The target is a thioesterase domain-containing protein from Lactobacillaceae, or possibly one domain of it.

Target sequence: MTVAKFLHLNAEILTAELVTVTLPITAQTKQPYGVVHGGINALIAEEAASLGANEALKAAGRLDEVAVGVDIQTHHLASVTQGVLEGRATPIKIGGRIQTWQVTIREMITDTETAFSTVTLTSMSRPK

The site spans strands and loops. Strands supply Asn10, Glu12, Thr22, Pro24, Val84, Arg106 and Asp111, while loops supply His8, Ile25, Thr26, Gln82, Gly83, Met108, Ile109 and Thr110. A 71-residue minibinder faces it, mainly with its second and third helices.

Starting binder: SVLDDPNVTEEHKPIIIEMGPKLKGAYFKAKNRKDFRASAAEIFKKYPDDPVLALAFPKIARIFLNMIDNQ

Backbone model:
């Protein structure tokens, strides 16, 4: 079982120019005191950016490569207790080996922005 | 549609169907998008902690948000 499947993280839009992912807020995503764990924002951001980076590799015909996260910076902007988190990933720069993506995370019912992230990824050869 | 999601069971369907009328009530009372979203959040609190319901609710709410934008 993957982390994405365990947390019900799903891609709604999946392209080299835009990725949106959703993660429903449940007890598994919360601290004991009822707010969403801040690390969930970073998890959403890395997943959304990784999906986009792989779409960019595919669009470039680099089907034997995968994107791997190198660095992530997440700014936690607000706490939420219910609803659905949406990560929206767009490219900042798609280089030959290094890609940089930005991700905004919002709670979909209230439109509360919970985080903003930048993600740096590198390409590596896919195992045969 | 929301009801066509493969994760939606027969137990989910009547709950999801009732979201529309509840959100319609909030829409008719709402002064703006912010007011509607606050009402929608209060309505959502009454639903069980279920990922299928959580994903369905904002999709239905978006229909009413789009109607506010087109006024």
């Amino acid at each position: 079982m993957t982390v994405a499947k365990f947390l019900h993280l799903n891609a709604e839009i999946l392209t080299a120019e835009l990725v949106t992912v959703t993660l429903p807020i449940t007890a598994q995503t919360k601290q004991p005191y009822g707010v969403v764990h801040g690390g969930i924002n970073a998890l959403i951001a890395e997943e959304a950016a990784s999906l986009g980076a792989n779409e960019a590799l595919k669009a470039a015909g680099r089907l034997d490569e995968v994107a791997v996260g190198v660095d992530i910076q997440t700014h936690h902007l607000a706490s939420v207790t219910q609803g659905v988190l949406e990560g929206r990933a767009t490219p900042i720069k798609i280089g030959g080996r290094i890609q940089t993506w930005q991700v905004t995370i919002r709670e979909m019912i209230t439109d509360t922005e919970t985080a903003f992230s930048t993600v740096t990824l590198t390409s590596m050869s896919r195992p045969k | 549609s929301v009801l066509d999601d493969p994760n939606v069971t027969e137990e989910h369907k009547p709950i999801i169907i009732e979201m529309g009328p509840k959100l319609k009530g909030a829409y008719f009372k709402a002064k703006n998008r912010k007011d509607f979203r606050a009402s929608a959040a209060e309505i959502f609190k009454k639903y069980p902690d279920d990922p299928v319901l959580a994903l369905a609710f904002p999709k239905i709410a978006r229909i009413f948000l789009n109607m506010i934008d087109n006024q």

Every structure and binding change here is a computer's prediction, not an observation. Each trial mutates the working design, the best binder so far, and is compared with it.

## Trial 1: position 48

Binder Pro48, in helix 2, has no lasting contact with the target. Is proline 48 to alanine bad news for binding?

No, it is good news: predicted binding rises, and Ala48 enters the working design. Alanine only grazes target Ile25, and binder Pro51 loses contact with target Pro24 and Thr26, so contacts do not explain the gain. Perhaps the helix benefits from shedding proline, which lacks a backbone NH for hydrogen bonding.

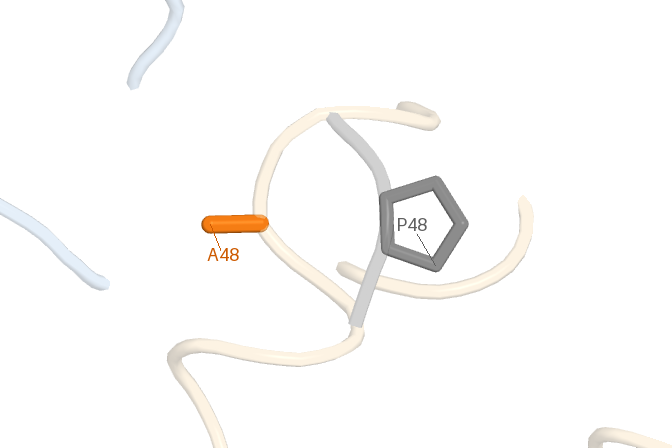
Proline 48 to alanine, with the old side chain gray and the new one orange; target residues, blue in these close-ups, are too distant to appear here. Here and below, any dashes link polar atoms that lie close in one sampled model; the text counts only contacts that most of the models share.

## Trial 2: positions 54 and 57

In helix 3, binder Ala54 brushes target Pro24 and Val84, and binder Phe57 rests on target Ile109. Are alanine 54 to leucine and phenylalanine 57 to tyrosine together a gain or a loss?

Seemingly a large loss: predicted binding falls so far that we keep neither. The binder has no reliable modelled placement, so there are no new contacts to read. Both side chains grow and might crowd the interface, but we cannot single out either.

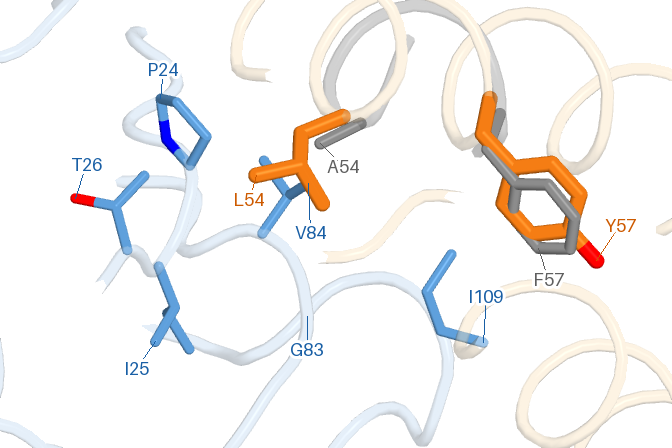
Alanine 54 to leucine and phenylalanine 57 to tyrosine, with target Pro24, Val84 and Ile109.

## Trial 3: position 37

Binder Arg37, in helix 2, hydrogen-bonds to the backbone of target Met108 and Ile109 and lies against Ile109, Thr110 and Asp111. What is arginine 37 to lysine likely to do to binding?

Diminish it, the model says, so arginine stays. Lysine still touches Thr110 and forms a salt bridge with Asp111, but the backbone bonds and the Ile109 contact go. Arginine's broad, flat tip offers more hydrogen-bond donors, which probably suits this loop better.

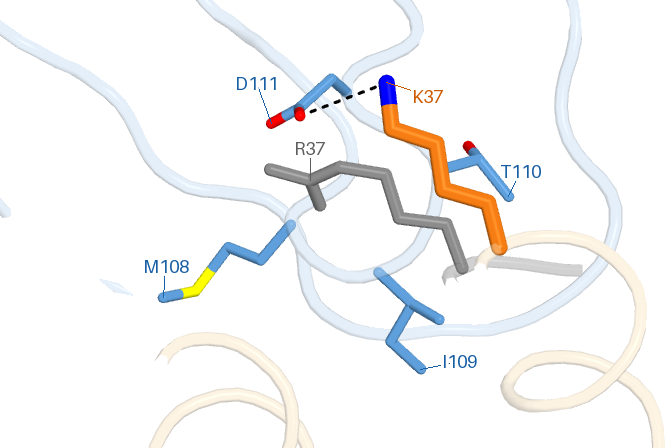
Arginine 37 to lysine, with target Met108, Ile109, Thr110 and Asp111.

## Trial 4: position 58

Binder Pro58, in helix 3, sits against target Val84 and Met108. How does binding shift, if at all, with proline 58 to valine?

It shifts upward in the prediction, and Val58 is carried forward. Valine keeps both contacts and adds Ile109, suggesting a better fit to this hydrophobic patch. Meanwhile, binder Arg37 trades its backbone bonds for a salt bridge with target Asp111, so a design can improve without those bonds.

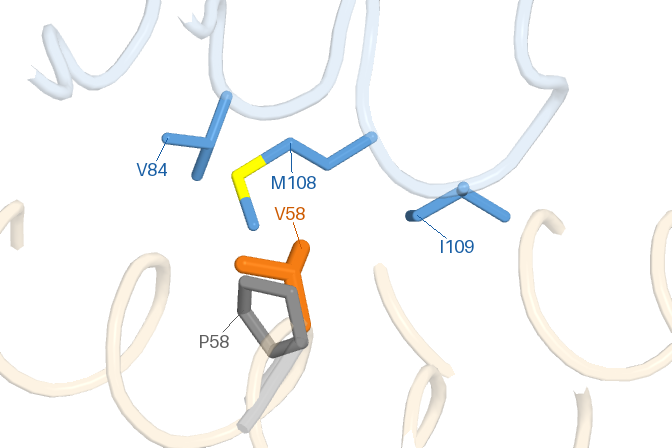
Proline 58 to valine, with target Val84, Met108 and Ile109.

## Trial 5: position 57

Binder Phe57 leans on target Ile109. Is phenylalanine 57 to leucine worth synthesizing if we want tighter binding?

No, it is predicted to bind worse, and Phe57 remains. Leucine makes no consistent contact with the target. It is hydrophobic too, but apparently lacks the reach and broad face of the ring.

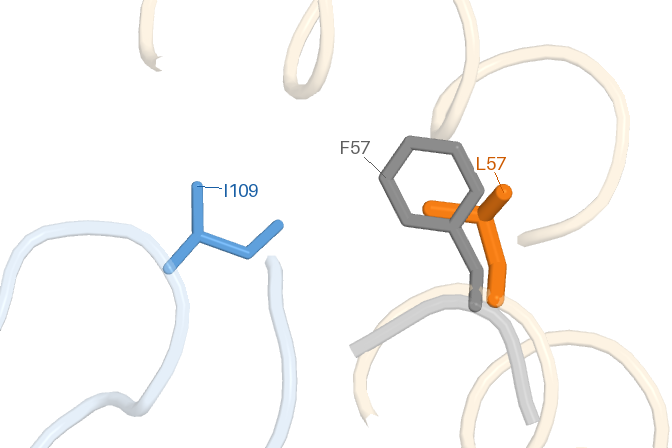
Phenylalanine 57 to leucine, with target Ile109.

## Trial 6: position 59

Binder Lys59, in helix 3, forms a salt bridge with target Glu12. What would you expect from lysine 59 to glutamine?

Expect weaker binding, so we keep lysine. Neutral glutamine hardly meets Glu12, and the lost charge pair is the likely cost. Binder Arg37 also swaps its salt bridge for its earlier backbone bonds, without rescuing the design.

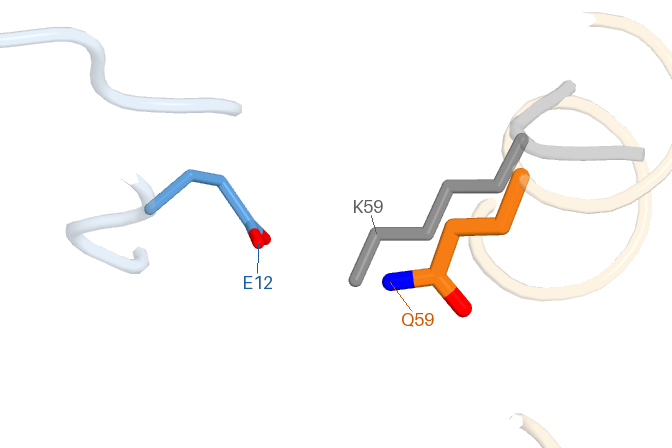
Lysine 59 to glutamine, with target Glu12.

## Trial 7: position 44

Binder Phe44, in helix 2, covers target Gln82, Gly83 and Ile109. Is phenylalanine 44 to threonine bad news?

Yes, predicted binding suffers badly, and Phe44 stays. Small, polar threonine holds none of those contacts. Binder Ala41 also loses its backbone hydrogen bond to Gln82, and Phe57 comes off Ile109, so the ring seems to support the surrounding interface as well.

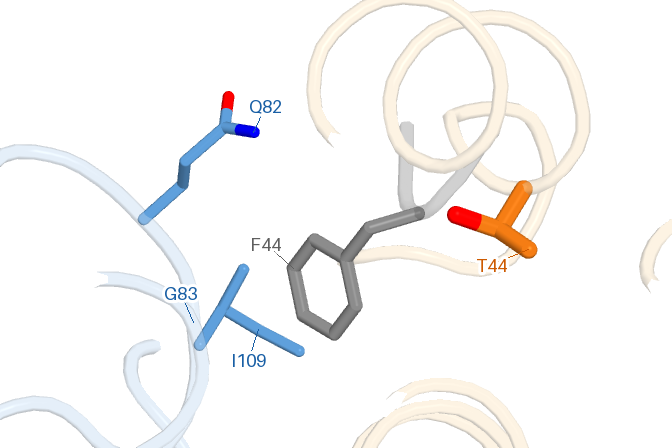
Phenylalanine 44 to threonine, with target Gln82, Gly83 and Ile109.

## Trial 8: position 61

Binder Ala61, in helix 3, has no regular partner on the target. Is alanine 61 to leucine a gain or a loss?

Seemingly a gain in computed binding, and Leu61 joins the working design. The longer side chain reaches target Ile109, plausibly burying more hydrophobic surface. Binder Arg37 also returns from its salt bridge to the backbone of Met108 and Ile109.

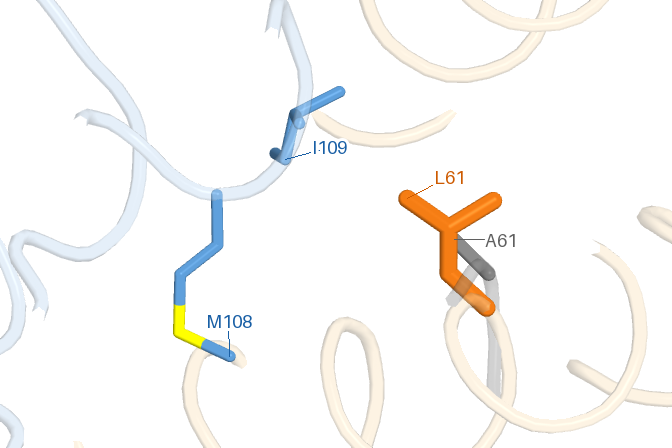
Alanine 61 to leucine, with target Met108 and Ile109.

## Trial 9: position 51

Binder Pro51, early in helix 3, nestles against target His8, Pro24 and Thr26. What is proline 51 to methionine likely to do?

Weaken binding, by the prediction, so proline remains. Methionine touches the same three residues, but binder Leu55 moves from target Thr22 to Pro24, and the Lys59 salt bridge with target Glu12 breaks. The longer side chain may nudge the helix with nothing to offer in return.

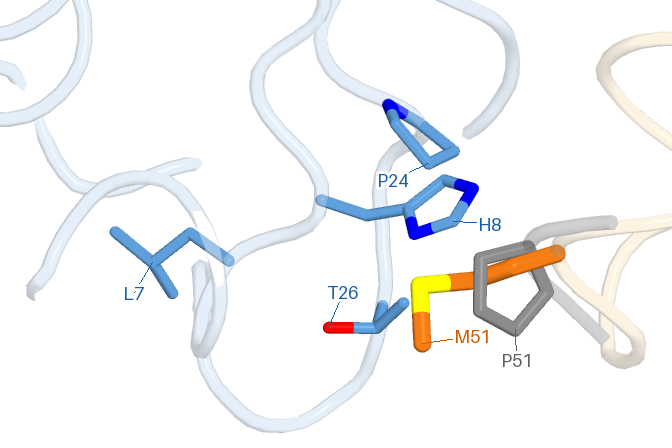
Proline 51 to methionine, with target His8, Pro24 and Thr26.

## Trial 10: positions 37 and 58

Binder Arg37 bonds to the backbone of target Met108 and Ile109 and touches Thr110 and Asp111, while binder Val58 meets Val84, Met108 and Ile109. How does binding shift with arginine 37 to isoleucine plus valine 58 to methionine?

It shifts sharply downward in the model, and both are dropped. Isoleucine touches Ile109 and Thr110, but its side chain cannot hydrogen-bond. Methionine adds target Gly83 to valine's contacts, while binder Phe57 leaves Ile109. Lost bonds, crowding or both could be responsible.

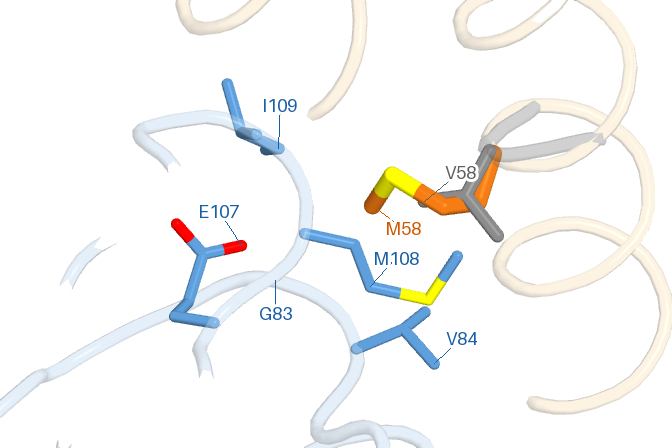
Valine 58 to methionine, with target Gly83, Val84, Met108 and Ile109.

## Trial 11: positions 36 and 62

Binder Phe36, in helix 2, makes no persistent target contact, and binder Arg62, in helix 3, pairs with target Glu86. Is a variant with phenylalanine 36 to leucine and arginine 62 to tyrosine worth synthesizing?

Yes, it is predicted to bind more tightly, and both mutations are kept. Leu36 also stays clear of the target. Tyr62 gives up the salt bridge but lies against Met108 and hydrogen-bonds to its backbone and to Arg106. An uncharged ring with a hydroxyl plausibly suits this mixed surface, though neither mutation is tested alone.

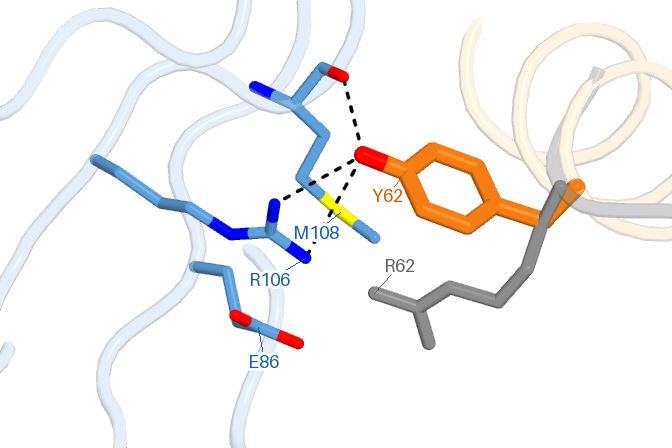
Arginine 62 to tyrosine, with target Glu86, Arg106 and Met108.

## Trial 12: position 51

Binder Pro51 still contacts target His8, Pro24 and Thr26. What would you expect from proline 51 to tryptophan?

Expect roughly unchanged binding, which leaves proline in place. Tryptophan touches His8 and Pro24 and hydrogen-bonds to His8, but loses Thr26. As with methionine, binder Leu55 leaves target Thr22 and the Lys59 salt bridge breaks. Here the new bond, with added contacts from Leu55, may offset those losses.

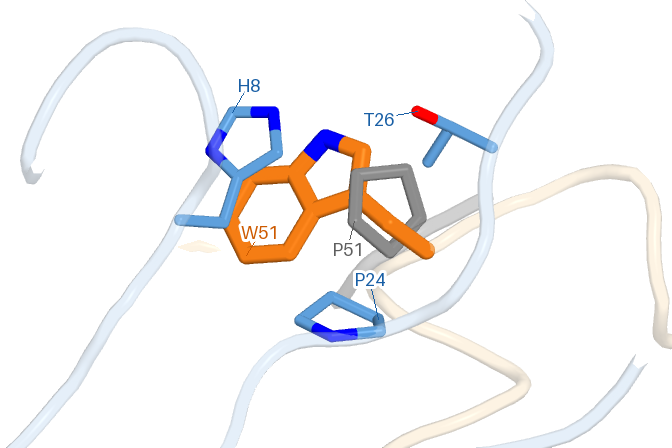
Proline 51 to tryptophan, with target His8, Pro24 and Thr26.

## Trial 13: position 48

Binder Ala48 only skims target Ile25 and Gln82. Is alanine 48 to lysine bad news?

No, it is neutral news: predicted binding is about the same, and alanine stays. Lysine skims the same two residues. Since both side chains suit a helix, this fits the idea that the earlier gain comes from removing proline.

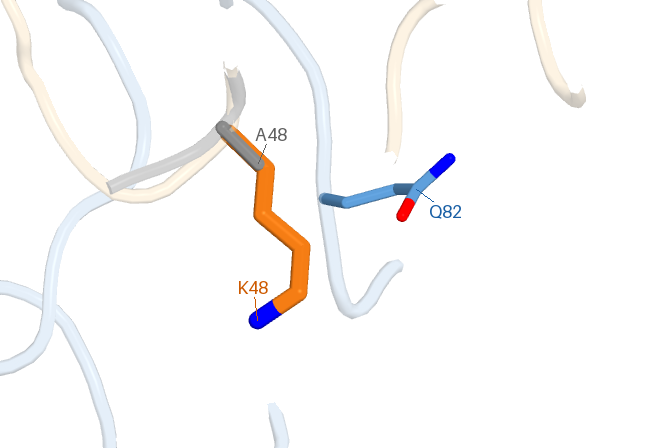
Alanine 48 to lysine, with target Gln82.

## Trial 14: position 37

Binder Arg37 holds the backbone of target Met108 and Ile109 and touches Ile109, Thr110 and Asp111, now close to the like-charged Arg106. In this setting, is arginine 37 to lysine a gain or a loss?

Seemingly a loss in modelled binding, so arginine remains. Lysine is still near Arg106 and grips only Asp111, with a salt bridge. Once again, that charge pair appears a poor substitute for arginine's wider hold on the loop.

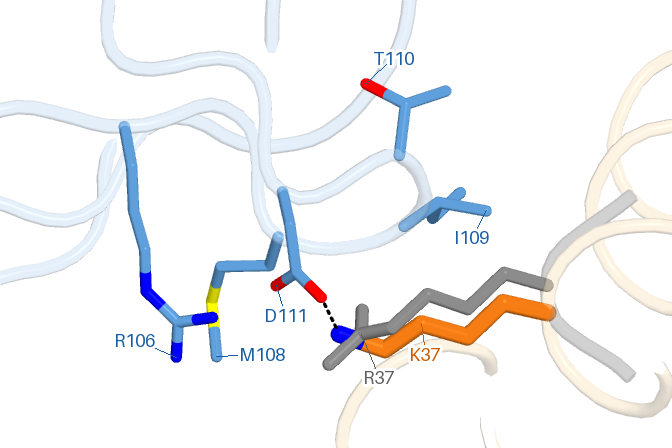
Arginine 37 to lysine, with target Arg106, Met108, Ile109, Thr110 and Asp111.

## Trial 15: position 58

Binder Val58 fits against target Val84, Met108 and Ile109. What is valine 58 to proline likely to do now?

Greatly diminish predicted binding, so valine stays. Proline retains only Val84, and binder Pro51 slips off target Thr26. Poorer filling of the patch, perhaps with a distorted helix, would agree with the opposite swap in trial 4.

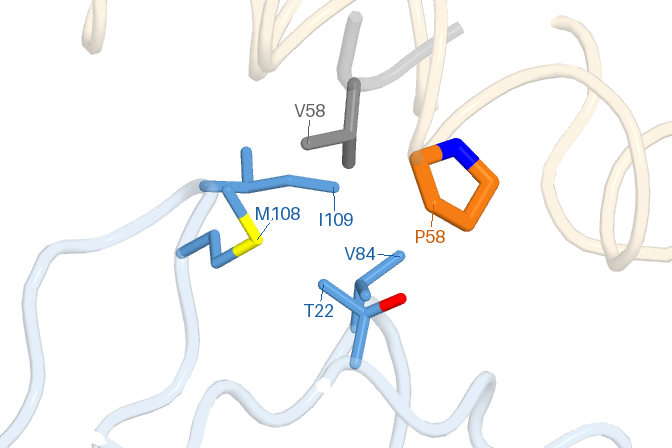
Valine 58 to proline, with target Thr22, Val84, Met108 and Ile109.

## Trial 16: positions 45 and 57

Binder Lys45, in helix 2, lightly touches target Gln82, and binder Phe57 rests on Ile109. How does binding shift with lysine 45 to aspartate plus phenylalanine 57 to lysine?

It shifts far downward in the prediction, and neither is kept. Asp45 just brushes Gln82, Lys57 scarcely reaches Gln82 and Ile109, and binder Phe44 loses Gln82 and Gly83. Given trial 5, replacing the ring is the likelier cause, although aspartate may contribute.

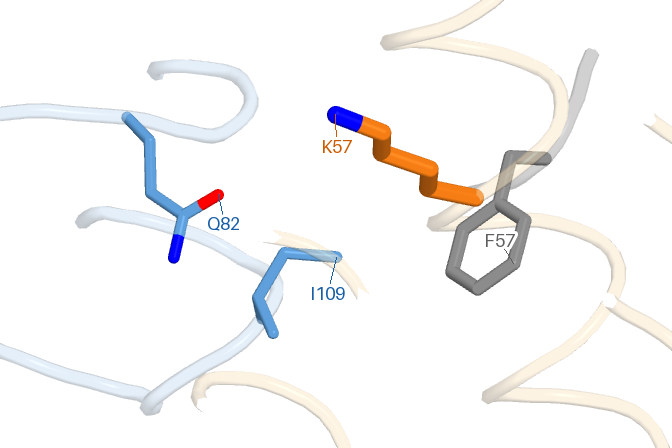
Phenylalanine 57 to lysine, with target Gln82 and Ile109.

## What the target wants

The best design overall comes from trial 11 and carries Leu36, Ala48, Val58, Leu61 and Tyr62. It is predicted to bind far better than the starting binder, with a confidently modelled interface.

Final binder: SVLDDPNVTEEHKPIIIEMGPKLKGAYFKAKNRKDLRASAAEIFKKYADDPVLALAFVKILYIFLNMIDNQ

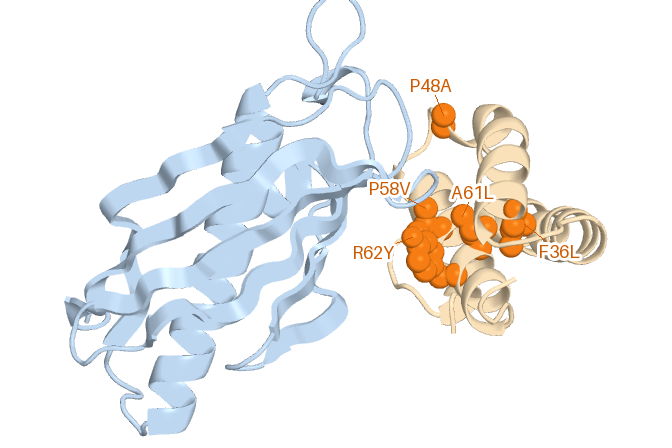
The final complex, with the target pale blue, the binder pale orange and side chains that differ from the start as orange spheres.

The predictions favor a hydrophobic cluster around target Ile109 and neighboring Gly83, Val84 and Met108. The binder supplies it with phenylalanines at 44 and 57, a compact valine at 58 and a leucine at 61. Around that cluster, they favor arginine at 37 for the target's loop backbone, lysine at 59 for target Glu12 and, probably, tyrosine at 62 for target Arg106 and Met108. Nothing tried beats proline at 51, while position 48 accepts alanine or lysine.

They disfavor smaller replacements for either phenylalanine, proline at 48 or 58, lysine at 37, methionine at 51 and removing the charge at 59. Enlarging 54 and 57 together also fares badly, as does pairing isoleucine at 37 with methionine at 58.